Shaping a minibinder to the surface of PqqD

How can a small protein satisfy a surface that mixes oily side chains, charged ones and the exposed backbone of a strand? Oily groups need covering, while polar groups need partners to replace the water they lose. That is the problem posed by this site on coenzyme PQQ synthesis protein D (PqqD) from Lachnoclostridium. All structures and outcomes here are computed, not measured, and real binding may differ.

The target sequence: MKKKNKGEVNFLDFIPVKSEAQKFKENEDGNIVMCVERKSIYDKLARILRKKTPKFSYYTLDALGSFVWRQIDGTKDVYEIGRLVKEEFAEEAEPLYERLAKFIQILEMNRFVEYKK

The starting binder, 94 residues long: SEEAERILNAIRERLSDEEIEEAAEALGAPEEDEEPTITLSFSDVFKQEAAYKILSEIVAEELGLDPDIYKYLGMINPDYADFLKELLALYKAQ

Backbone model:
């Protein structure tokens, strides 16, 4: 069990790992594409504008996001992933750790990643 | 549909053409013959977040929903993300 203090909980110490059930592929540009089975939580919204939703949706990550995805292997905390992003992209990644933290949180909210203890 | 028209009118009343262009760009409006794809952008993550928030506020208000529940939904639910992108595509078609 891990009890975390407010000022001592550091997201950068979390170790993301790819969710085992999440399927993905690489497109021609080298970018990662997440294959997500649609579980429509509100078909009524879809009805307002669209007729029929496809069975799968595809989330495409940009180049920096794809690089981050490739570093997520359960062996690196967020701080170390950020160091690798800075090494590869330098100023293009700035503000690095604000973007990285938000991006990884979005991946976790989508259940594309989980955090290792 | 008539709900779509109400929402489009609310967008016209509340957002400038420049703000709508910024939101459409942040969300990656589909080109005509392409299947819409949902983009998760590291580079523009805050712009995407802002676009989802403002559009979701308008949608939730017009549909009588709590905007706080919907303001991040486009980043975590592909059906809702597609809904917002199709809404912007309809706006541009006018």
């Amino acid at each position: 069990m891990k009890k975390k203090n407010k000022g001592e909980v550091n997201f950068l110490d979390f170790i993301p790992v790819k969710s085992e059930a999440q399927k993905f592929k690489e497109n021609e540009d080298g970018n990662i594409v997440m294959c997500v089975e649609r579980k429509s939580i509100y078909d009524k919204l879809a009805r307002i504008l669209r007729k029929k939703t496809p069975k799968f949706s595809y989330y495409t990550l940009d180049a920096l996001g794809s690089f981050v995805w490739r570093q997520i292997d359960g062996t690196k905390d967020v701080y170390e992933i950020g160091r690798l992003v800075k090494e590869e992209f330098a100023e293009e990644a700035e503000p690095l750790y604000e973007r990285l933290a938000k991006f990884i949180q979005i991946l976790e909210m989508n259940r594309f990643v989980e955090y290792k203890k | 549909s008539e709900e779509a028209e109400r929402i489009l009118n609310a967008i016209r009343e509340r957002l400038s053409d420049e703000e709508i262009e910024e939101a459409a760009e942040a969300l990656g409006a589909p080109e005509e013959d392409e299947e819409p794809t949902i983009t998760l952008s590291f580079s523009d993550v805050f712009k995407q977040e802002a676009a989802y928030k403002i559009l979701s506020e308008i949608v939730a208000e017009e549909l009588g929903l709590d905007p706080d529940i919907y303001k991040y939904l486009g980043m975590i639910n592909p059906d809702y993300a597609d809904f917002l992108k199709e809404l912007l595509a309809l706006y541009k078609a006018q």

Each trial alters the binder and is compared with the incumbent, the best design so far.

Is binding enhanced by E to D at position 49? No, it is predicted to be essentially unaltered. Both acids reach from the binder's third helix to form a salt bridge with target K102, so the shorter one appears sufficient. The incumbent stays.

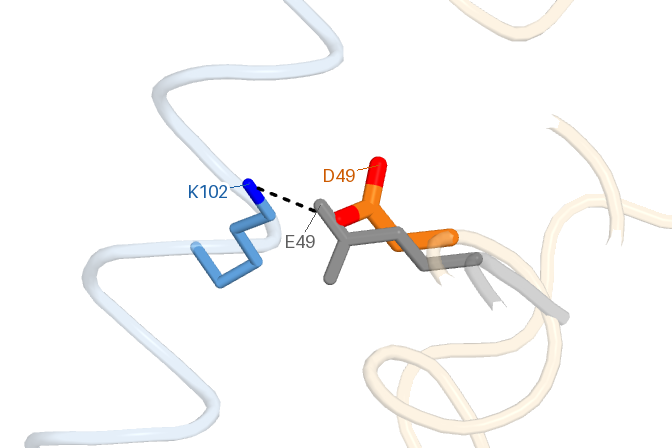
E to D at position 49 beside target K102, with the old side chain gray, the new one orange and the target's residues blue. Here and below, any dashes link polar atoms that lie close in one sampled model; only those that persist from model to model count as bonds in the text.

What does L to A at position 87 do to the interaction? Nothing notable; the modelled interaction holds. Leucine in the fifth helix touches target L49, while alanine makes no lasting contact. This touch seems dispensable, but the change is not kept.

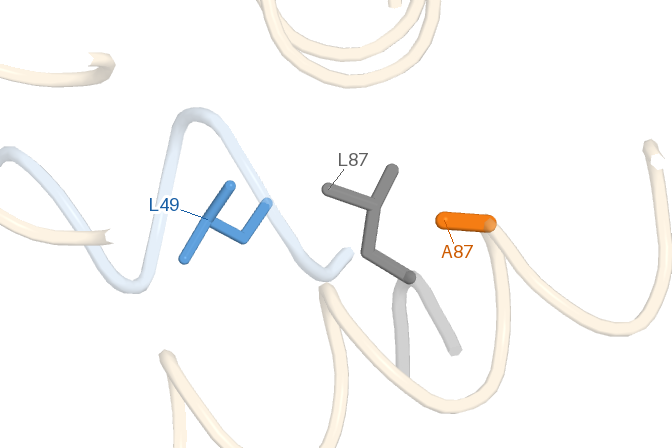
L to A at position 87, with target L49.

Does N to Q at position 77 make a better binder? No, it is predicted to be no different. The longer amide on this loop trades contact with target I41 for Y42, apparently an even exchange. The asparagine remains.

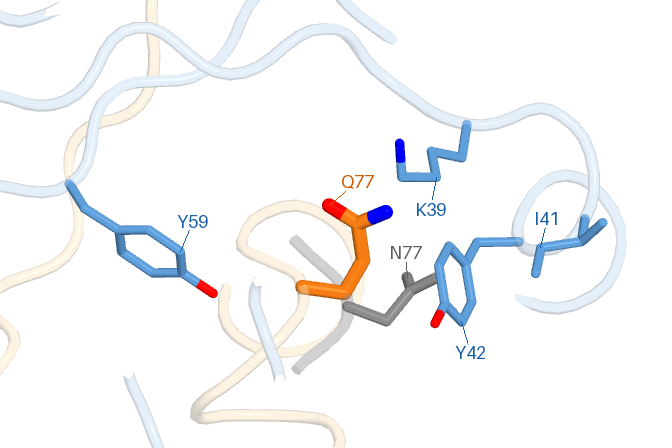
N to Q at position 77, with target K39, I41, Y42 and Y59.

Would you estimate that P to E at position 78 strengthens, weakens or preserves binding? Weakens, by this prediction. Proline in the fifth helix rests against target S57 and Y59, whereas the variant cannot be placed reliably. A flexible acid may be a poor substitute for that compact ring, and proline stays.

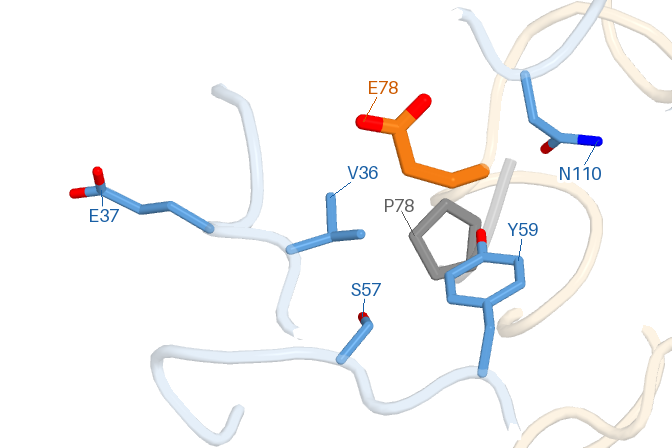
P to E at position 78, with target residues including S57 and Y59.

Is binding enhanced by I to L at position 76? No, it is predicted to be diminished. The loop isoleucine touches target M109, but leucine leaves the binder's placement uncertain. The contacts do not explain why so modest a change matters. It is discarded.

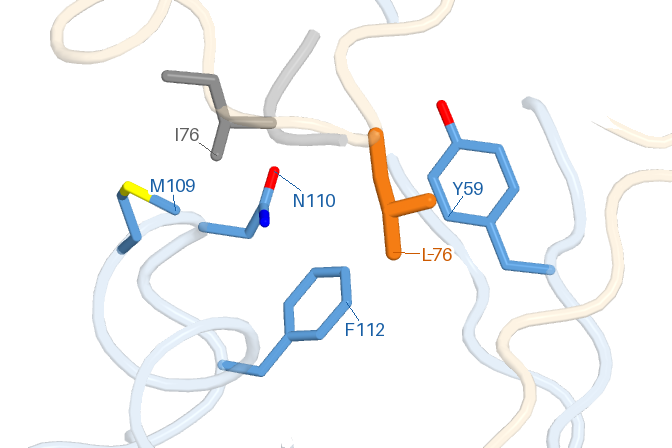
I to L at position 76, with target Y59, M109, N110 and F112.

What do V to I at position 45, I to E at position 69 and Y to F at position 80 do to the interaction? They tighten it in the model, giving a new incumbent. In the third helix, isoleucine keeps valine's contacts with target R99 and K102 and also reaches F103. Position 69 has no lasting contact before or after, and position 80 still meets target L45 without its hydroxyl. Fuller oily packing may help, though no single change can be credited.

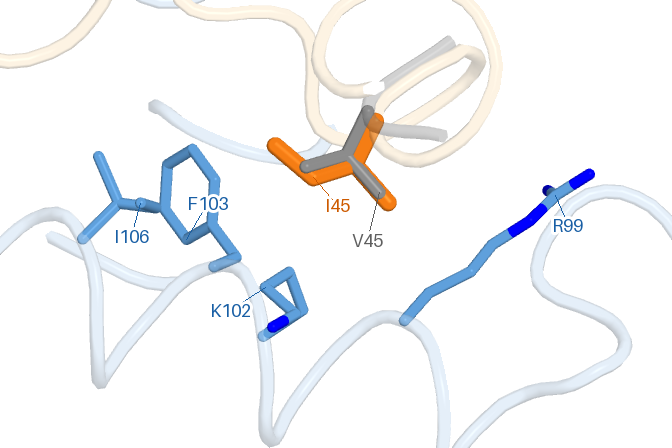
V to I at position 45, with target R99, K102, F103 and I106.

Do L to Y at position 40 and F to L at position 42 make a better binder? No, a far worse one is predicted. Tyrosine on the binder's strand keeps the backbone pairing with target T60 and D62, but gives up Y59 and I106 while gaining F112. In the next loop, leucine loses the phenylalanine's contacts with target V68 and L100, suggesting an underfilled pocket. Either change could be responsible, and neither is kept.

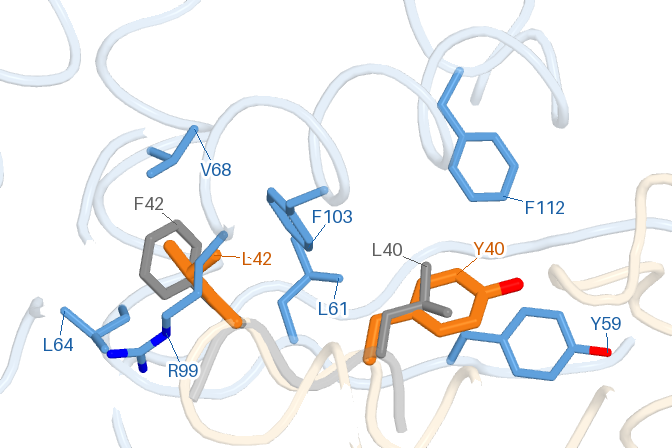
L to Y at position 40 and F to L at position 42, with target residues including Y59, V68 and F112.

Would you expect S to K at position 41, F to K at position 42 and Y to W at position 70 to strengthen, weaken or preserve binding? Weaken it greatly, by this prediction. In the incumbent, binder S41 hydrogen-bonds to target D62, binder F42 nestles among target L64, V68, L100 and F103, and binder Y70 grazes target Y42. The variant has no dependable placement and is dropped. Putting charge in an oily pocket is a plausible, unisolated cause.

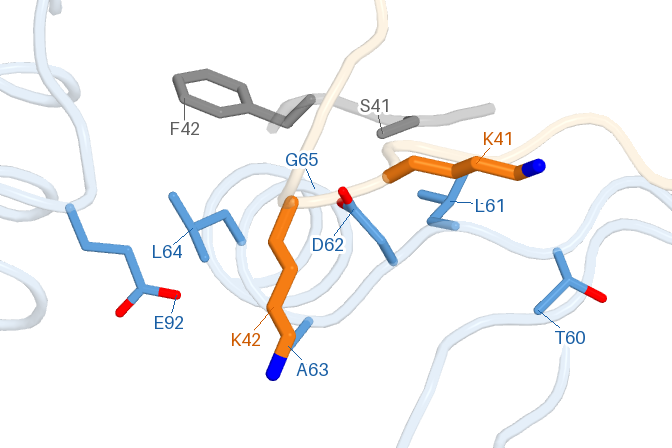
S to K at position 41 and F to K at position 42, laid onto the earlier design's pose, with target residues including D62 and L64.

Is binding enhanced by Y to E at position 72 and M to I at position 75? Yes, predicted binding is greatly enhanced, and both are carried forward. In the fourth helix, tyrosine touched target M109, whereas glutamate forms a salt bridge with K39. Loop position 75 leaves target I106 and N110 and takes over M109, while binder I45 gains target I106. The pair may work by matching charge to charge and oil to oil, but their shares are unknown.

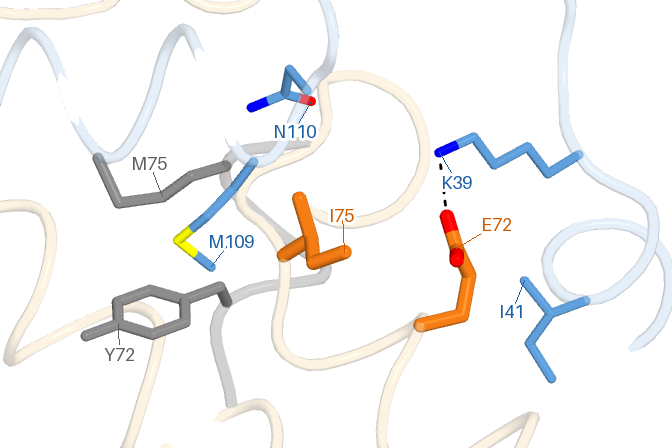
Y to E at position 72 and M to I at position 75, with the old binder laid onto the new pose beside target K39, I41, M109 and N110.

What do E to F at position 3 and I to F at position 76 do to the interaction? They loosen it in the model. Position 3, in the first helix, still touches target I48. Position 76, which in this incumbent touches target I106 and hydrogen-bonds through its backbone to Y59, keeps both and adds packing against Y59. However, binder E72 loses its salt bridge to target K39, which may outweigh that gain. The incumbent stands.

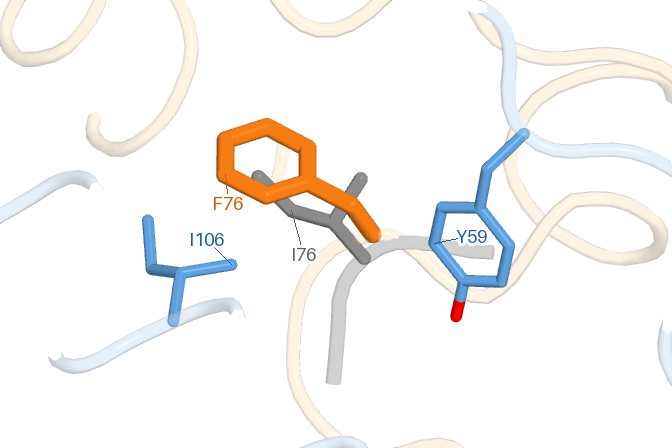
I to F at position 76, with target Y59 and I106.

Does I to P at position 76 make a better binder? No, a worse one is predicted. Proline retains the backbone hydrogen bond to target Y59 and the contact with I106, so the contacts offer no explanation. Perhaps isoleucine's particular shape suits this loop, and it stays.

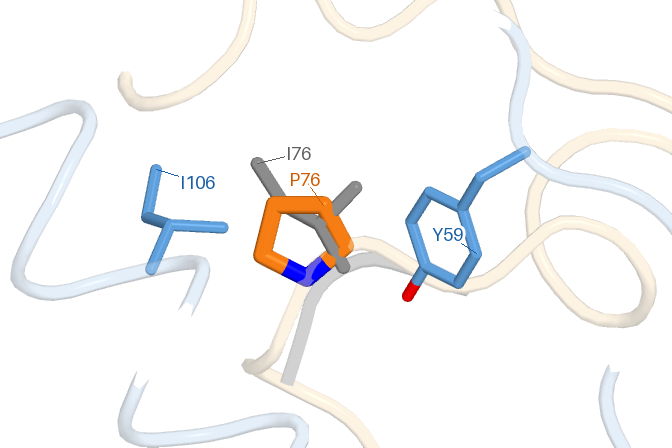
I to P at position 76, with target Y59 and I106.

Would you estimate that E to L at position 35, P to V at position 36 and E to Q at position 49 strengthen, weaken or preserve binding? Weaken it greatly, by this prediction. In the loop before the binder's strand, valine adds backbone pairing with target F56, but leucine cannot make glutamate's hydrogen bond to Y58. Neutral glutamine at position 49 loses target K102 altogether. These polar losses may outweigh the added pairing, and all three changes are dropped.

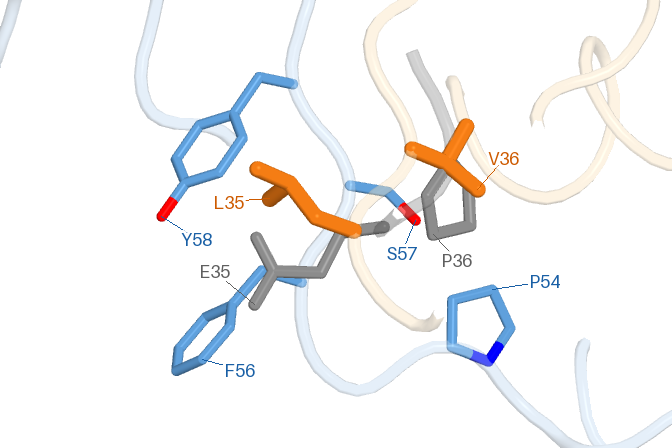
E to L at position 35 and P to V at position 36, with target P54, F56, S57 and Y58.

Is binding enhanced by Y to F at position 52 and F to W at position 80? No, predicted binding is sharply diminished. Position 52, in the third helix, makes no lasting contact either way. In the fifth helix, phenylalanine now meets target Y42 and L45, while tryptophan keeps only L45. The larger ring may fit poorly, though position 52 could affect the binder's own fold. Neither is kept.

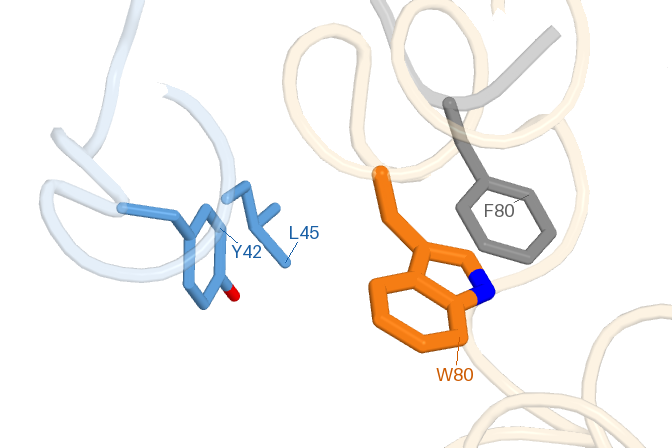
F to W at position 80, with target Y42 and L45.

What do L to G at position 65 and F to L at position 83 do to the interaction? They loosen it greatly in the model. Glycine removes the loop's contact with target I41. Leucine in the fifth helix keeps target L45 and L49 but exchanges I48 for A46 and K51. Both changes shrink the cover over an oily helix, a likely reason for the loss. The incumbent remains.

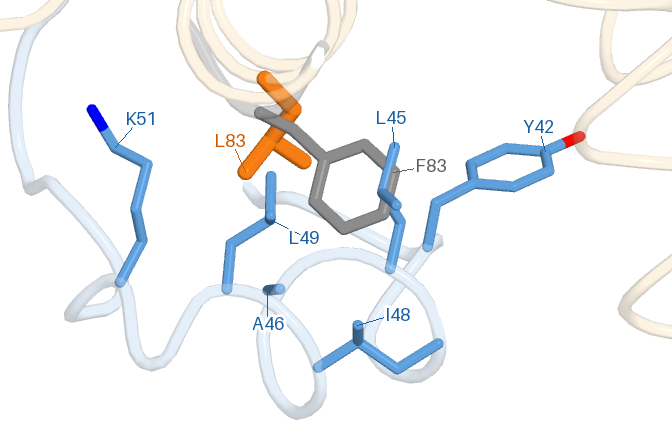
F to L at position 83, with target residues including L45, I48 and L49.

Does L to F at position 65 make a better binder? Yes, the prediction says it does, and it becomes the incumbent. Phenylalanine keeps target I41 and extends to K44, while binder L73 also gains target I41. The broader ring probably covers more oily surface, including the lysine's hydrocarbon stem.

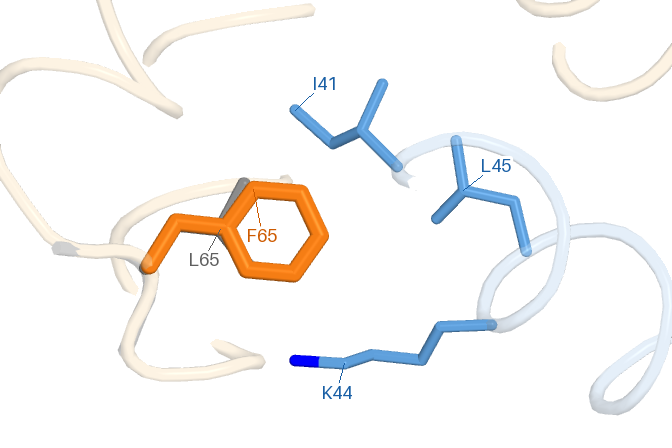
L to F at position 65, with target I41, K44 and L45.

Would you expect I to L at position 38, I to P at position 76 and N to S at position 77 to strengthen, weaken or preserve binding? Weaken it greatly, by this prediction. Strand position 38 still pairs with target Y58 and T60, position 76 still bonds to Y59, and serine replaces packing against Y42 with a hydrogen bond. Elsewhere, binder D79 loses its salt bridge to target R38. Proline was already unfavorable alone and may contribute here. None is kept.

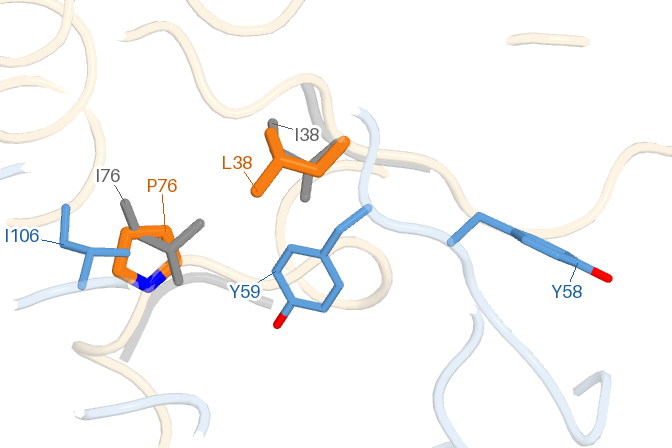
I to L at position 38 and I to P at position 76, with target Y58, Y59 and I106.

Is binding enhanced by I to Q at position 38 and L to F at position 40? No, predicted binding is much diminished. Glutamine loses backbone pairing with target Y58. Phenylalanine loses it with target T60 and D62 and, like tyrosine earlier, reaches F112 while leaving Y59 and I106. Together they appear to pry the strands apart, and both are discarded.

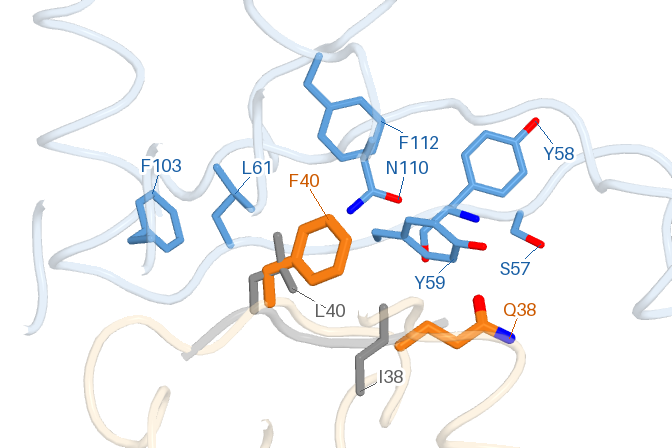
I to Q at position 38 and L to F at position 40, with target residues including Y58, Y59 and F112.

What do E to F at position 35, L to T at position 63 and I to D at position 76 do to the interaction? They loosen it greatly in the model. Phenylalanine loses target P54 and the hydrogen bond to Y58. Threonine in the third helix only brushes target I48, where leucine sat against it. Aspartate gives up the backbone bond to target Y59 and lies beside oily M109. Each could hurt, and the incumbent stays.

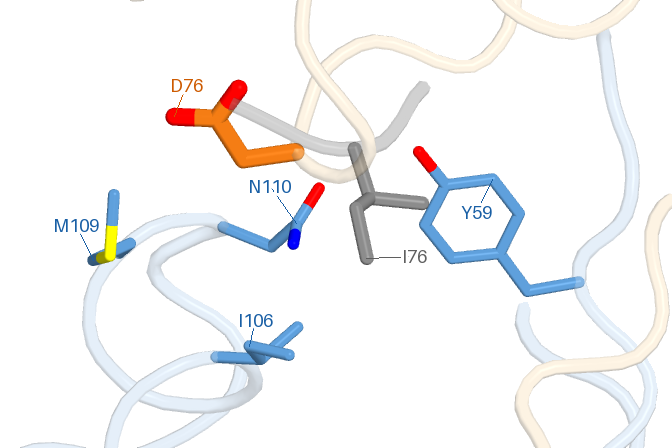
I to D at position 76, with target Y59, I106, M109 and N110.

The best design overall carries I45, F65, E69, E72, I75 and F80. It is predicted to bind far better than the start, with a confidently modelled interface.

Its sequence: SEEAERILNAIRERLSDEEIEEAAEALGAPEEDEEPTITLSFSDIFKQEAAYKILSEIVAEELGFDPDEYKELGIINPDFADFLKELLALYKAQ

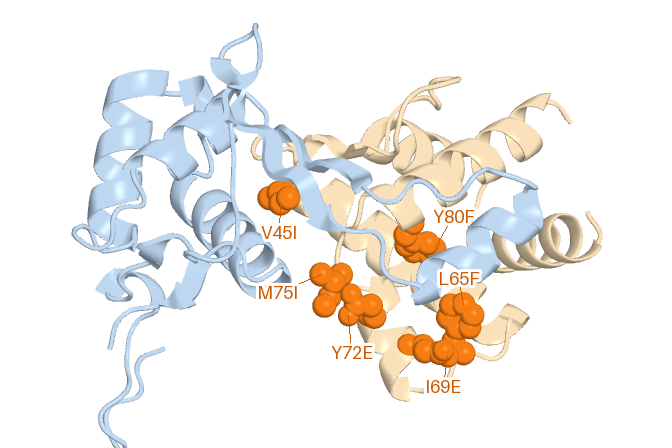
The whole final complex, with the target pale blue, the binder pale orange and the side chains that differ from the start as orange spheres.

What does this target want? The predictions favor a binder strand paired with target Y58, T60 and D62, with isoleucine at position 38 and leucine at 40. They favor binder F42 in the pocket around target V68, L100 and F103, with binder I45 alongside and binder I75 against target M109. Oily binder residues L63, F65, F80 and F83 cover the target helix from I41 to L49. Around these, the preferred designs carry acids at position 49 for target K102, at 72 for target K39 and at 35 for a hydrogen bond to target Y58.

The predictions argue against replacing binder I76, even with leucine, or putting an acid in place of binder P78. Less certainly, since these changes came in groups, they disfavor aromatic rings at position 40, a smaller or charged residue at 42, tryptophan at 80, smaller residues at 63, 65 and 83, and loss of the acids at 35 and 49.